The target was a transposase IS200-like domain-containing protein from Myroides. Its binding site ran from a largely hydrophobic helix face across neighbouring strands to a polar loop.

Target sequence: MNLNNKIYRSPSNRAQWWDYSNNGTYFITICTKDRINYFGTIQQEEIILSPLGHSVLKCWNNIPLYHPYVILDAFIIMPNHIHGILHINNSNTFNDNSTLKKECKVTSGSLGSIIRGFKVGVKKDAYTLNIPFFWQPRYHDHIIRTAESYIKIANYIIMNPITWKQDKFYNNL

Starting minibinder, 65 residues: MMSLEQFRKLMENLLRVLRRYMERFSNDDDDDDDDDRRRRRRQQYRAFVDWQLSLMPAIVEEFLQ

Predicted starting complex, target first:
């Protein structure tokens, strides 16, 4: 806002509120540690899910149960990573035509909390399956703002199993 | 250049996402939020639907190039 920008710079633990989810469309990439192929194999241009790959599918599809403001779009599980598009529309839990509220309000719908819950769910299933599974720390996100970007990204996700051997995440470990 | 199969998959995906959004809108409209929050929610849903619908001609243009 104007000269009172100190509101935007609350103490470090407040990163959660400035993680305040902006409604929008997000492209997400989450990788396994060291690109280990925990989730399955590509056969005939299709992913054949491992037991942990099935857990990933379940946990992803369960996101709207914990975060009803999320709409799932394209999603693909690759042997060592996932890509997905999420639409976040969290207007009914709090309002925002007010700039004062917008900057101070903590929201439970942040992208970070959504992805953390997903990653934790898969870790718990891996423990139950006796799989020593680790995620790569963090995740990549990109807000999709144009039709051109959406088309490129959605097509990339849909085509990913077909282009696996040319994919930057590919390995044959 | 977009192949016919890529075009088909993208259009199917858009329709699926639109359907999911309309289903959520129907459920959310029954929540007991106050009137101002319902109005803002409906406006945001409309903006998203308009965005999704605008993707169809963009995909057509990409295929025709």
């Amino acid at each position: 806002m104007n000269l009172n920008n100190k509101i935007y710079r609350s103490p470090s633990n407040r990163a959660q509120w400035w993680d305040y989810s902006n409604n929008g469309t997000y492209f997400i990439t989450i990788c396994t540690k060291d690109r280990i192929n925990y989730f399955g194999t590509i056969q005939q241009e299709e992913i054949i899910l491992s037991p942990l790959g099935h857990s990933v599918l379940k946990c992803w599809n369960n996101i709207p149960l914990y975060h009803p403001y999320v709409i799932l779009d394209a999603f693909i599980i690759m042997p060592n990573h996932i890509h997905g598009i999420l639409h976040i529309n969290n207007s009914n839990t709090f309002n925002d035509n007010s700039t004062l509220k917008k900057e101070c309000k903590v929201t439970s719908g942040s992208l970070g909390s959504i992805i953390r819950g997903f990653k934790v769910g898969v870790k718990k299933d891996a423990y139950t399956l006796n799989i020593p599974f680790f995620w790569q720390p963090r995740y990549h996100d990109h807000i999709i703002r144009t039709a051109e970007s959406y088309i490129k990204i959605a097509n990339y996700i849909i085509m990913n199993p077909i282009t696996w051997k040319q994919d930057k995440f590919y390995n044959n470990l | 250049m977009m192949s016919l199969e890529q075009f088909r998959k993208l259009m199917e995906n858009l329709l699926r996402v639109l359907r999911r959004y309309m289903e959520r809108f129907s459920n959310d409209d029954d929540d007991d939020d106050d009137d101002d929050r319902r109005r803002r929610r409906r406006q945001q849903y409309r903006a998203f639907v308009d965005w999704q619908l605008s993707l169809m001609p963009a995909i057509v243009e990409e295929f025709l190039q």

The binder's first helix lay across target A154, I158, D73 and I71, while its second met target I151, Y150, A147, H87 and the loop around S91. All structures and binding effects here were computed rather than measured, and experiments might disagree. Each trial mutated the best design so far, called the template.

## Trial 1

K9R, L10F, Y21V and L55K replaced residues touching, respectively, target I158; A154, N155 and I158; I71 and N89; and A147 and Y150. Compared with the template, the set was predicted to reduce affinity greatly. No reliable pose emerged, and placing lysine against a hydrophobic patch may have contributed.

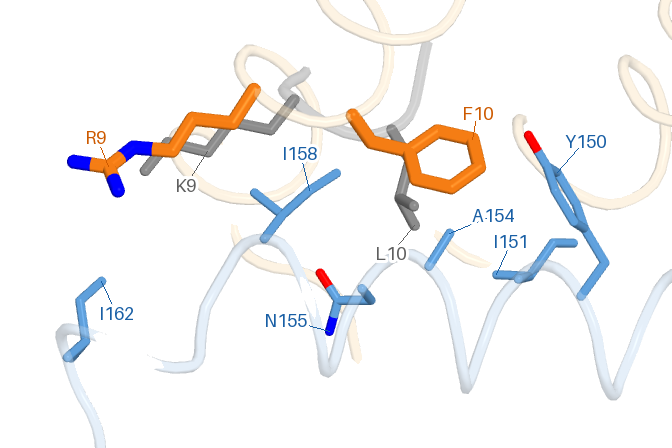
L10F and K9R near target A154, N155 and I158, with old side chains gray, new ones orange and target residues blue. These views use one predicted model apiece and draw its polar contacts as dashes; the text follows the consensus of the predictions, so the two can differ.

## Trial 2

L10V shortened the leucine on target A154, N155 and I158, while D33S, R40N and R41M changed residues beside target S91, N92 and N95. The predicted change in binding was a decrease. V10 kept only target N155, the other three had no lasting contact, and binder R20 lost its backbone hydrogen bond. Thinner packing was a plausible cause.

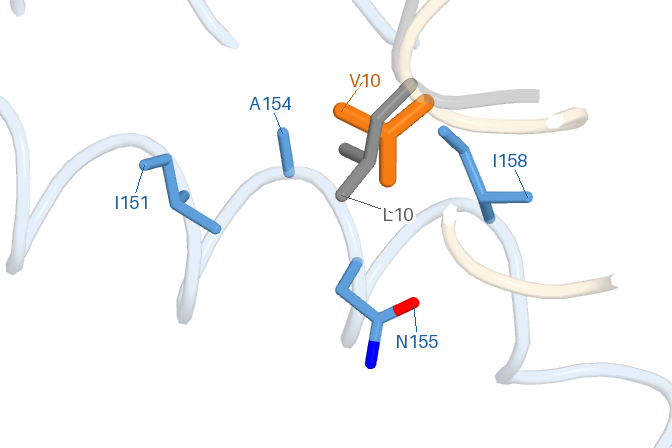
L10V beside target A154, N155 and I158.

## Trial 3

Y21D and Q44T replaced hydrogen-bond partners of target N89 and N23, R41H a residue grazing the polar loop, and I59F one resting on target I151. The prediction classed this mutant as strongly affinity-reducing. It could not be placed confidently, perhaps partly because aspartate cannot cover target I71 as a ring does.

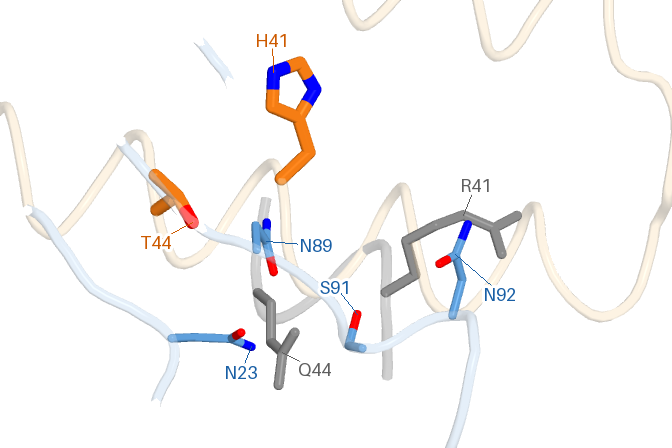
Q44T and R41H, overlaid on the template's pose, near target N23, N89 and S91.

## Trial 4

L10Y enlarged the leucine on the target helix, R24E replaced an arginine bonded to the backbone of target P68 and Y69, and D28Y altered a free loop residue. Together they were predicted to lower affinity. The pose shifted, with Y10 reaching target Y150 and E24 losing contact. Glutamate cannot donate hydrogen bonds to backbone carbonyls, which may have mattered.

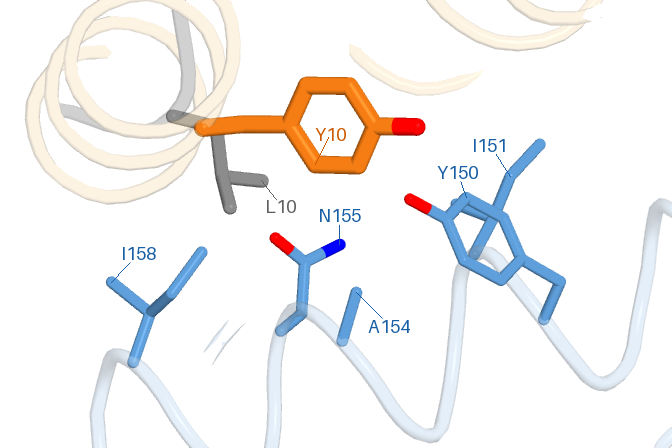
L10Y near target Y150, A154 and I158, with the old binder overlaid on the new pose.

## Trial 5

R40Q, Q44N, L55F and E62M all fell in the second helix. R40 had touched target N95, Q44 target N23 and S91, and L55 target A147 and Y150, while E62 had no steady partner. Computed binding increased, and this design became the template.

Q40 and N44 only brushed the polar loop, F55 kept leucine's partners, and M62 reached target I151. Binder W51 and Q52 gained hydrogen bonds to target T25 and H87, respectively. Fuller hydrophobic coverage of the target helix probably helped, although no mutation was tested alone.

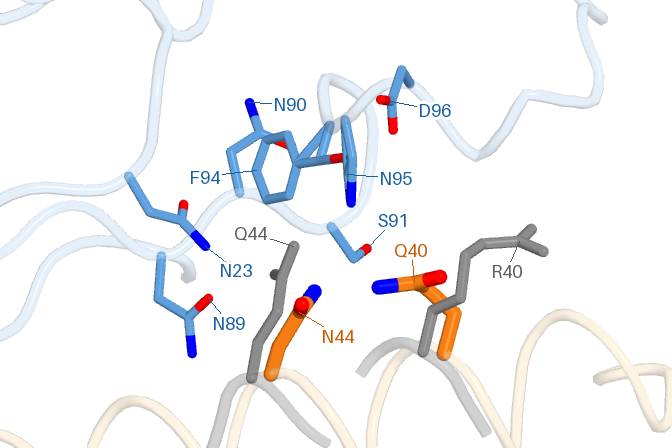
Q44N and R40Q near target N23, S91 and N95.

## Trial 6

K9F changed the lysine on target I158, Q52K the hydrogen-bond partner of target H87, and A58F an alanine skimming target A147 and I151. The mutant was modelled as sharply affinity-reducing. Without a dependable pose, crowding by the rings or burial of the new charge remained only possibilities.

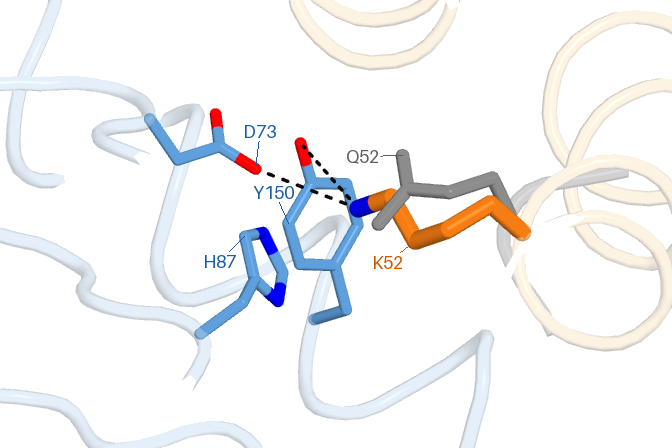
Q52K near target D73, H87 and Y150.

## Trial 7

R24K, N44S, F55W and I59M altered contacts with, respectively, target P68 and I71; the polar loop; A147 and Y150; and I151. Against the template, they were expected to weaken binding greatly. The binder adopted a different pose, with K24 bonded to the target's Q44 and W55 against target D73, A74 and I158. Tryptophan may have been too bulky for the original patch.

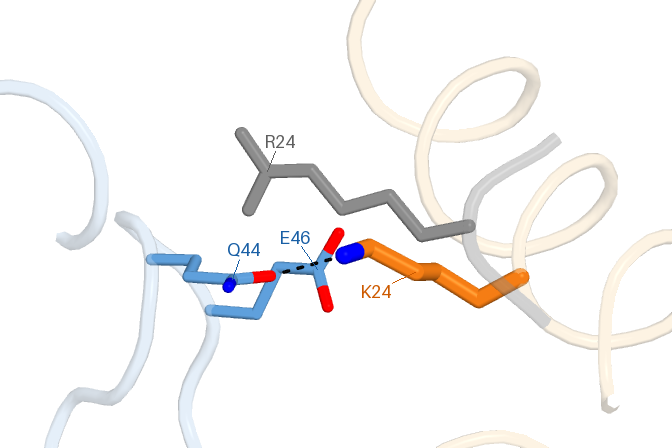
R24K near target Q44 and E46, with the old binder overlaid on the new pose.

## Trial 8

D36G removed a second-helix side chain that had no steady target contact. Predicted binding was essentially unchanged, and the template was kept. G36 also stayed clear of the target, though binder N44 settled against target S91. Position 36 apparently mattered little.

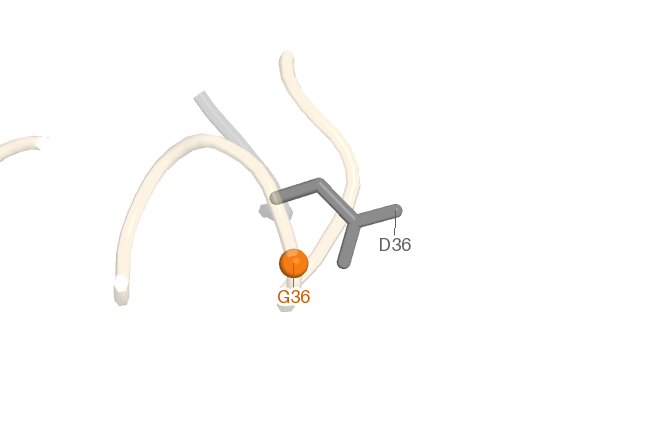
D36G, with no target residue close enough to draw.

## Trial 9

D36G returned with Q6E, W51L and F55L. Q6 had rested on target M159, W51 on target T25 and I144 through T146, and F55 on target A147 and Y150. The computed classification was strongly affinity-reducing. No trustworthy pose was found, plausibly because two aromatic surfaces were lost at once.

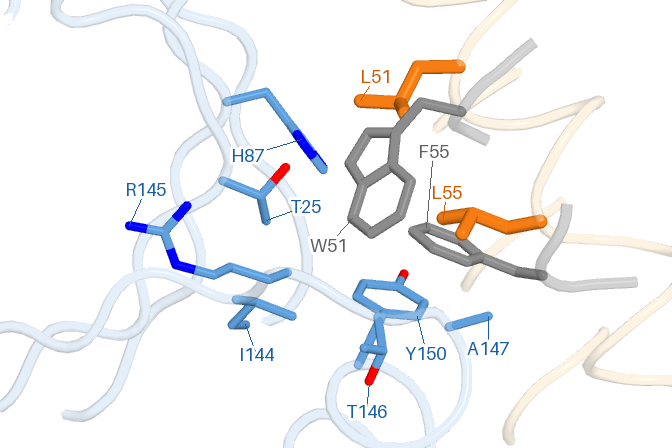
W51L and F55L near target T25, I144, A147 and Y150.

## Trial 10

N44D put a charge on a residue lightly touching target N89, N90 and S91. It was predicted to reduce affinity relative to the template. D44 lay against target S91, so lost packing did not explain the result. The loop may have preferred a neutral amide able to donate a hydrogen bond.

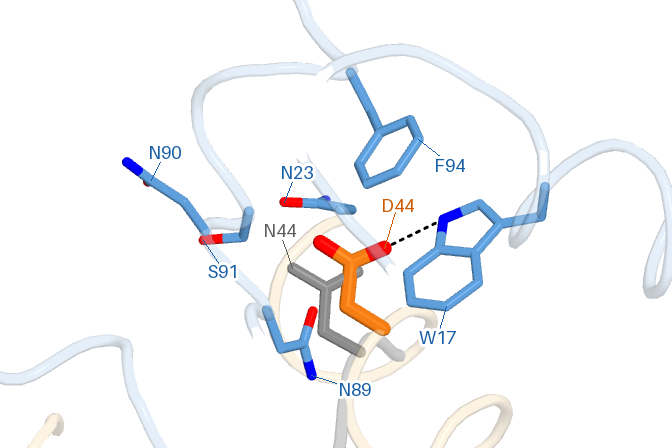
N44D beside target N89, N90 and S91.

## Trial 11

L10V and F55M changed residues on the target helix, R24W the arginine bonded to target P68, and Y45L a tyrosine without a steady partner. Modelled binding showed a large decrease. The pose was uncertain, but poorer packing at both ends of the site was a possible reason.

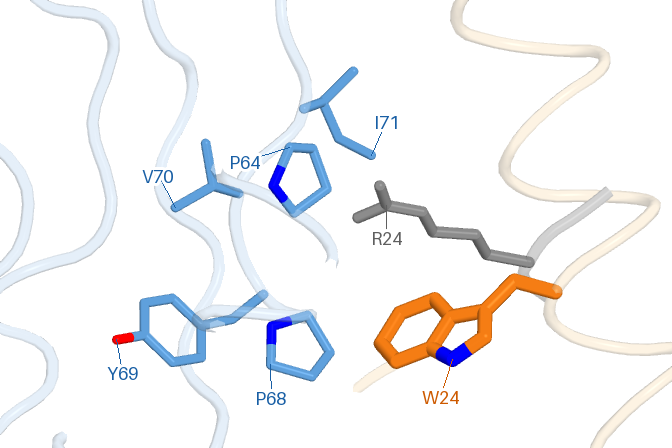
R24W, overlaid on the template's pose, near target P68, Y69 and I71.

## Trial 12

Y45R alone replaced that same unengaged tyrosine. The prediction classed the mutant as affinity-enhancing, and it became the template. R45 made no lasting contact either, while binder R24 gained packing on target P68 and binder Y21 lost its bond to target N89. These contacts did not explain the gain.

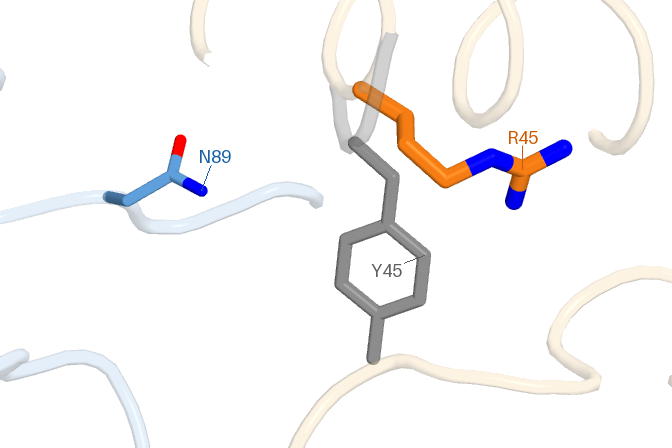
Y45R with target N89.

## Trial 13

K9H, Y21F and S54I changed residues lying on target I158, lying on target I71 and grazing target A147, respectively. Compared with the template, they were predicted to cut affinity severely. No convincing pose remained to show which mutation was responsible.

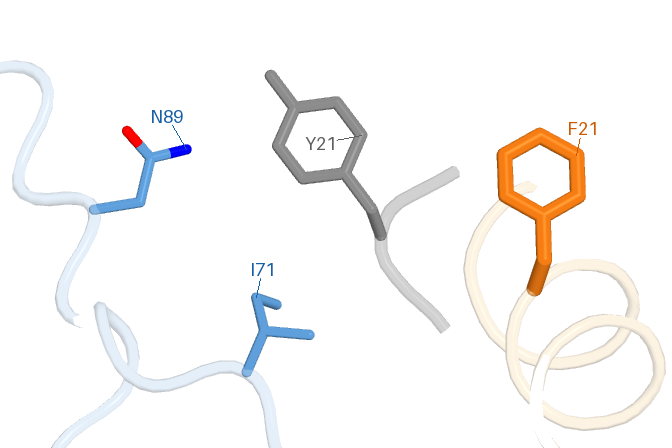
Y21F, overlaid on the template's pose, near target I71 and N89.

## Trial 14

W51F replaced a tryptophan that hydrogen-bonded to target T25 and also touched target W17, I144, R145 and T146. The computed change in binding was a large decrease. F51 retained only target R145, and binder N44 lost a bond to target N89. Both the indole's breadth and its NH donor probably mattered.

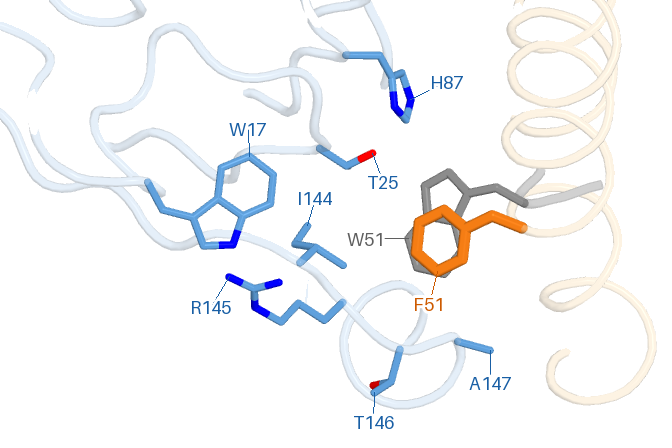
W51F among target W17, T25, I144 and R145.

## Trial 15

Q6T and K9Y changed the contacts with target M159 and I158, N44L a hydrogen-bond partner of target N89, and F48S the ring on target W17, H87 and N89. This mutant was modelled as strongly affinity-reducing. Its placement was unresolved, with the lost ring one likely contributor.

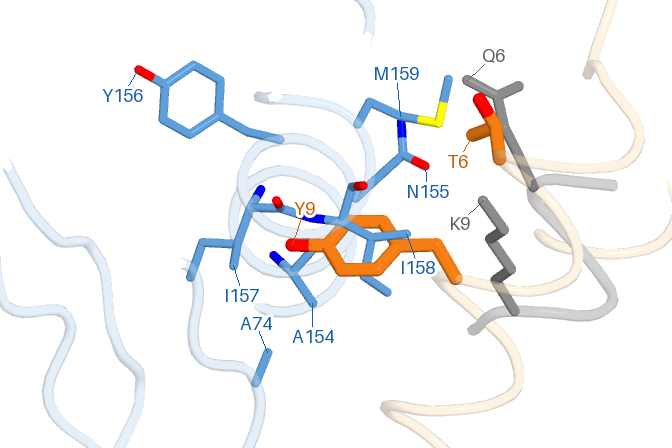
K9Y and Q6T, overlaid on the template's pose, near target I158 and M159.

## Trial 16

V17A trimmed the valine resting on target D73. It was predicted to leave affinity far below the template's. A17 only skimmed the target strands, and binder N13 lost its hydrogen bonds to target D73 and Y150. Valine's bulk seemed to support that neighbouring polar network.

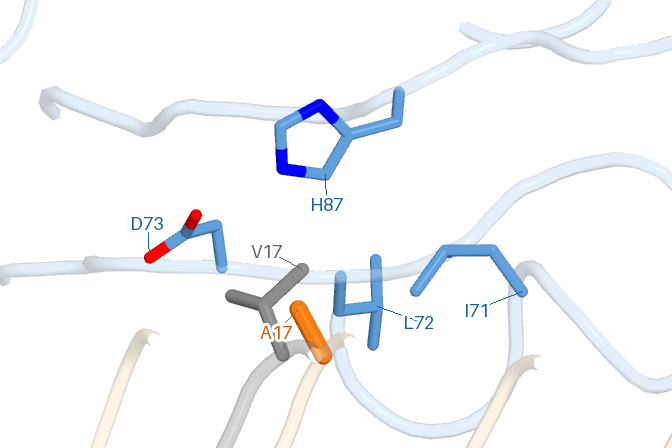
V17A near target I71, L72, D73 and H87.

## Trial 17

F48H exchanged the ring lying against target W17, H87 and N89. Predicted binding fell steeply. H48 kept target H87 and N89, but both it and binder W51 lost target W17, and binder N44 lost its bond to target N89. The smaller, more polar ring probably loosened an aromatic cluster.

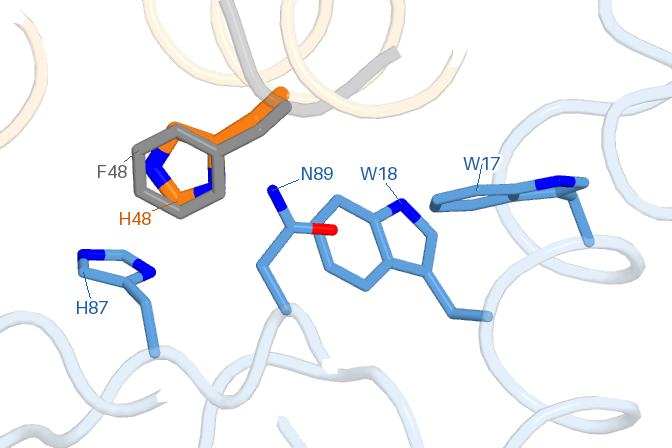
F48H near target W17, H87 and N89.

## Trial 18

Q6E, Q43R and Q52M replaced glutamines that respectively touched target M159, had no steady contact and hydrogen-bonded to target H87. The computed classification was affinity-enhancing, and all three were carried forward. E6 added a hydrogen bond to target N155, and M52 lay against target H87. Binder Y21 regained its bond to target N89, while binder N44 switched to the backbone of target N90. The added bonding and packing may both have helped, but their shares could not be separated.

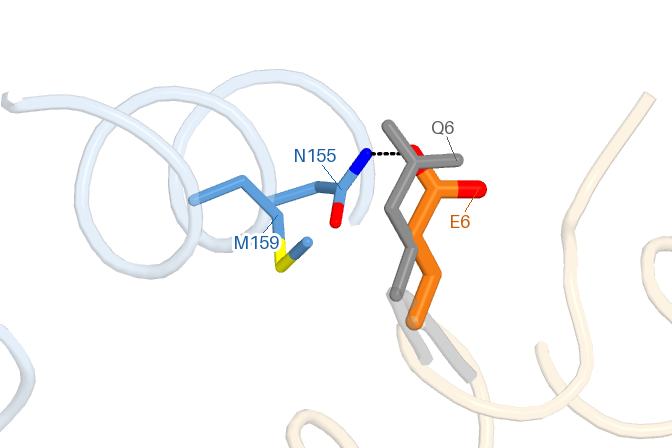
Q6E beside target N155 and M159.

## Trial 19

R20F and N44Y replaced residues bonded to the backbone of target L72 and N90, and R37D reversed a charge with no steady partner. They were predicted to reduce affinity greatly against the template. No reliable pose formed, possibly because bulky rings had displaced both backbone bonds.

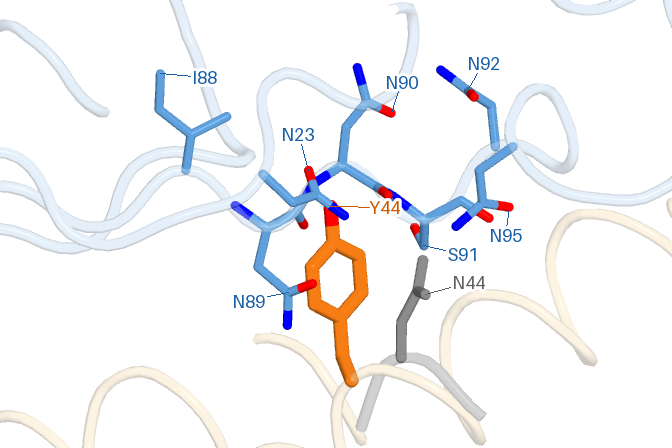
N44Y, overlaid on the template's pose, near target N89, N90 and S91.

## The resulting design

The best design came from trial 18 and was predicted to bind far better than the start. It carried Q6E, R40Q, Q43R, Q44N, Y45R, Q52M, L55F and E62M.

Final sequence: MMSLEEFRKLMENLLRVLRRYMERFSNDDDDDDDDDRRRQRRRNRRAFVDWMLSFMPAIVEMFLQ

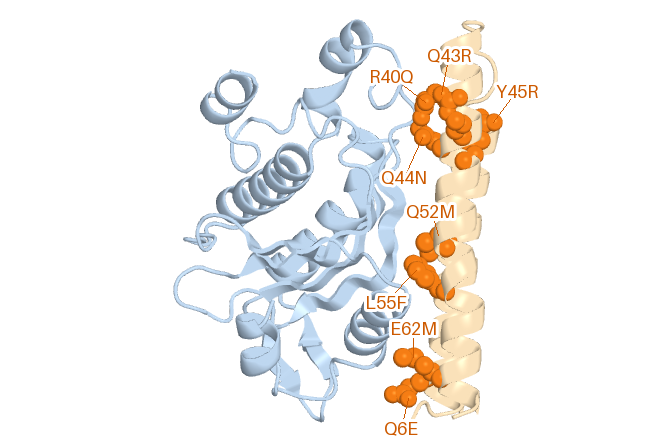
The final complex, with the target pale blue, the binder pale orange and side chains that differ from the start as orange spheres.

## What the predictions favored

Single mutations gave the firmest evidence. The predictions favored binder W51 for spanning target I144 through T146 while bonding to T25, a nonpolar ring at binder 48 beside target H87, and valine's bulk at binder 17 over target D73. They preferred asparagine to aspartate at binder 44 and, for unclear reasons, arginine to tyrosine at 45.

Combined mutations gave more tentative support to hydrophobic side chains along the target helix, namely binder L10, F55, I59 and M62, and to M52 on target H87. Hydrogen bonds from binder E6, N13 and Y21 completed the modelled interface, with R20 and R24 holding the target backbone.

The changes to avoid, by these predictions, were shrinking binder 17 or 51, making 48 polar and making 44 acidic. Every set that replaced binder K9, L10, R20, Y21 or R24 also fared worse, although none of those positions was tested alone.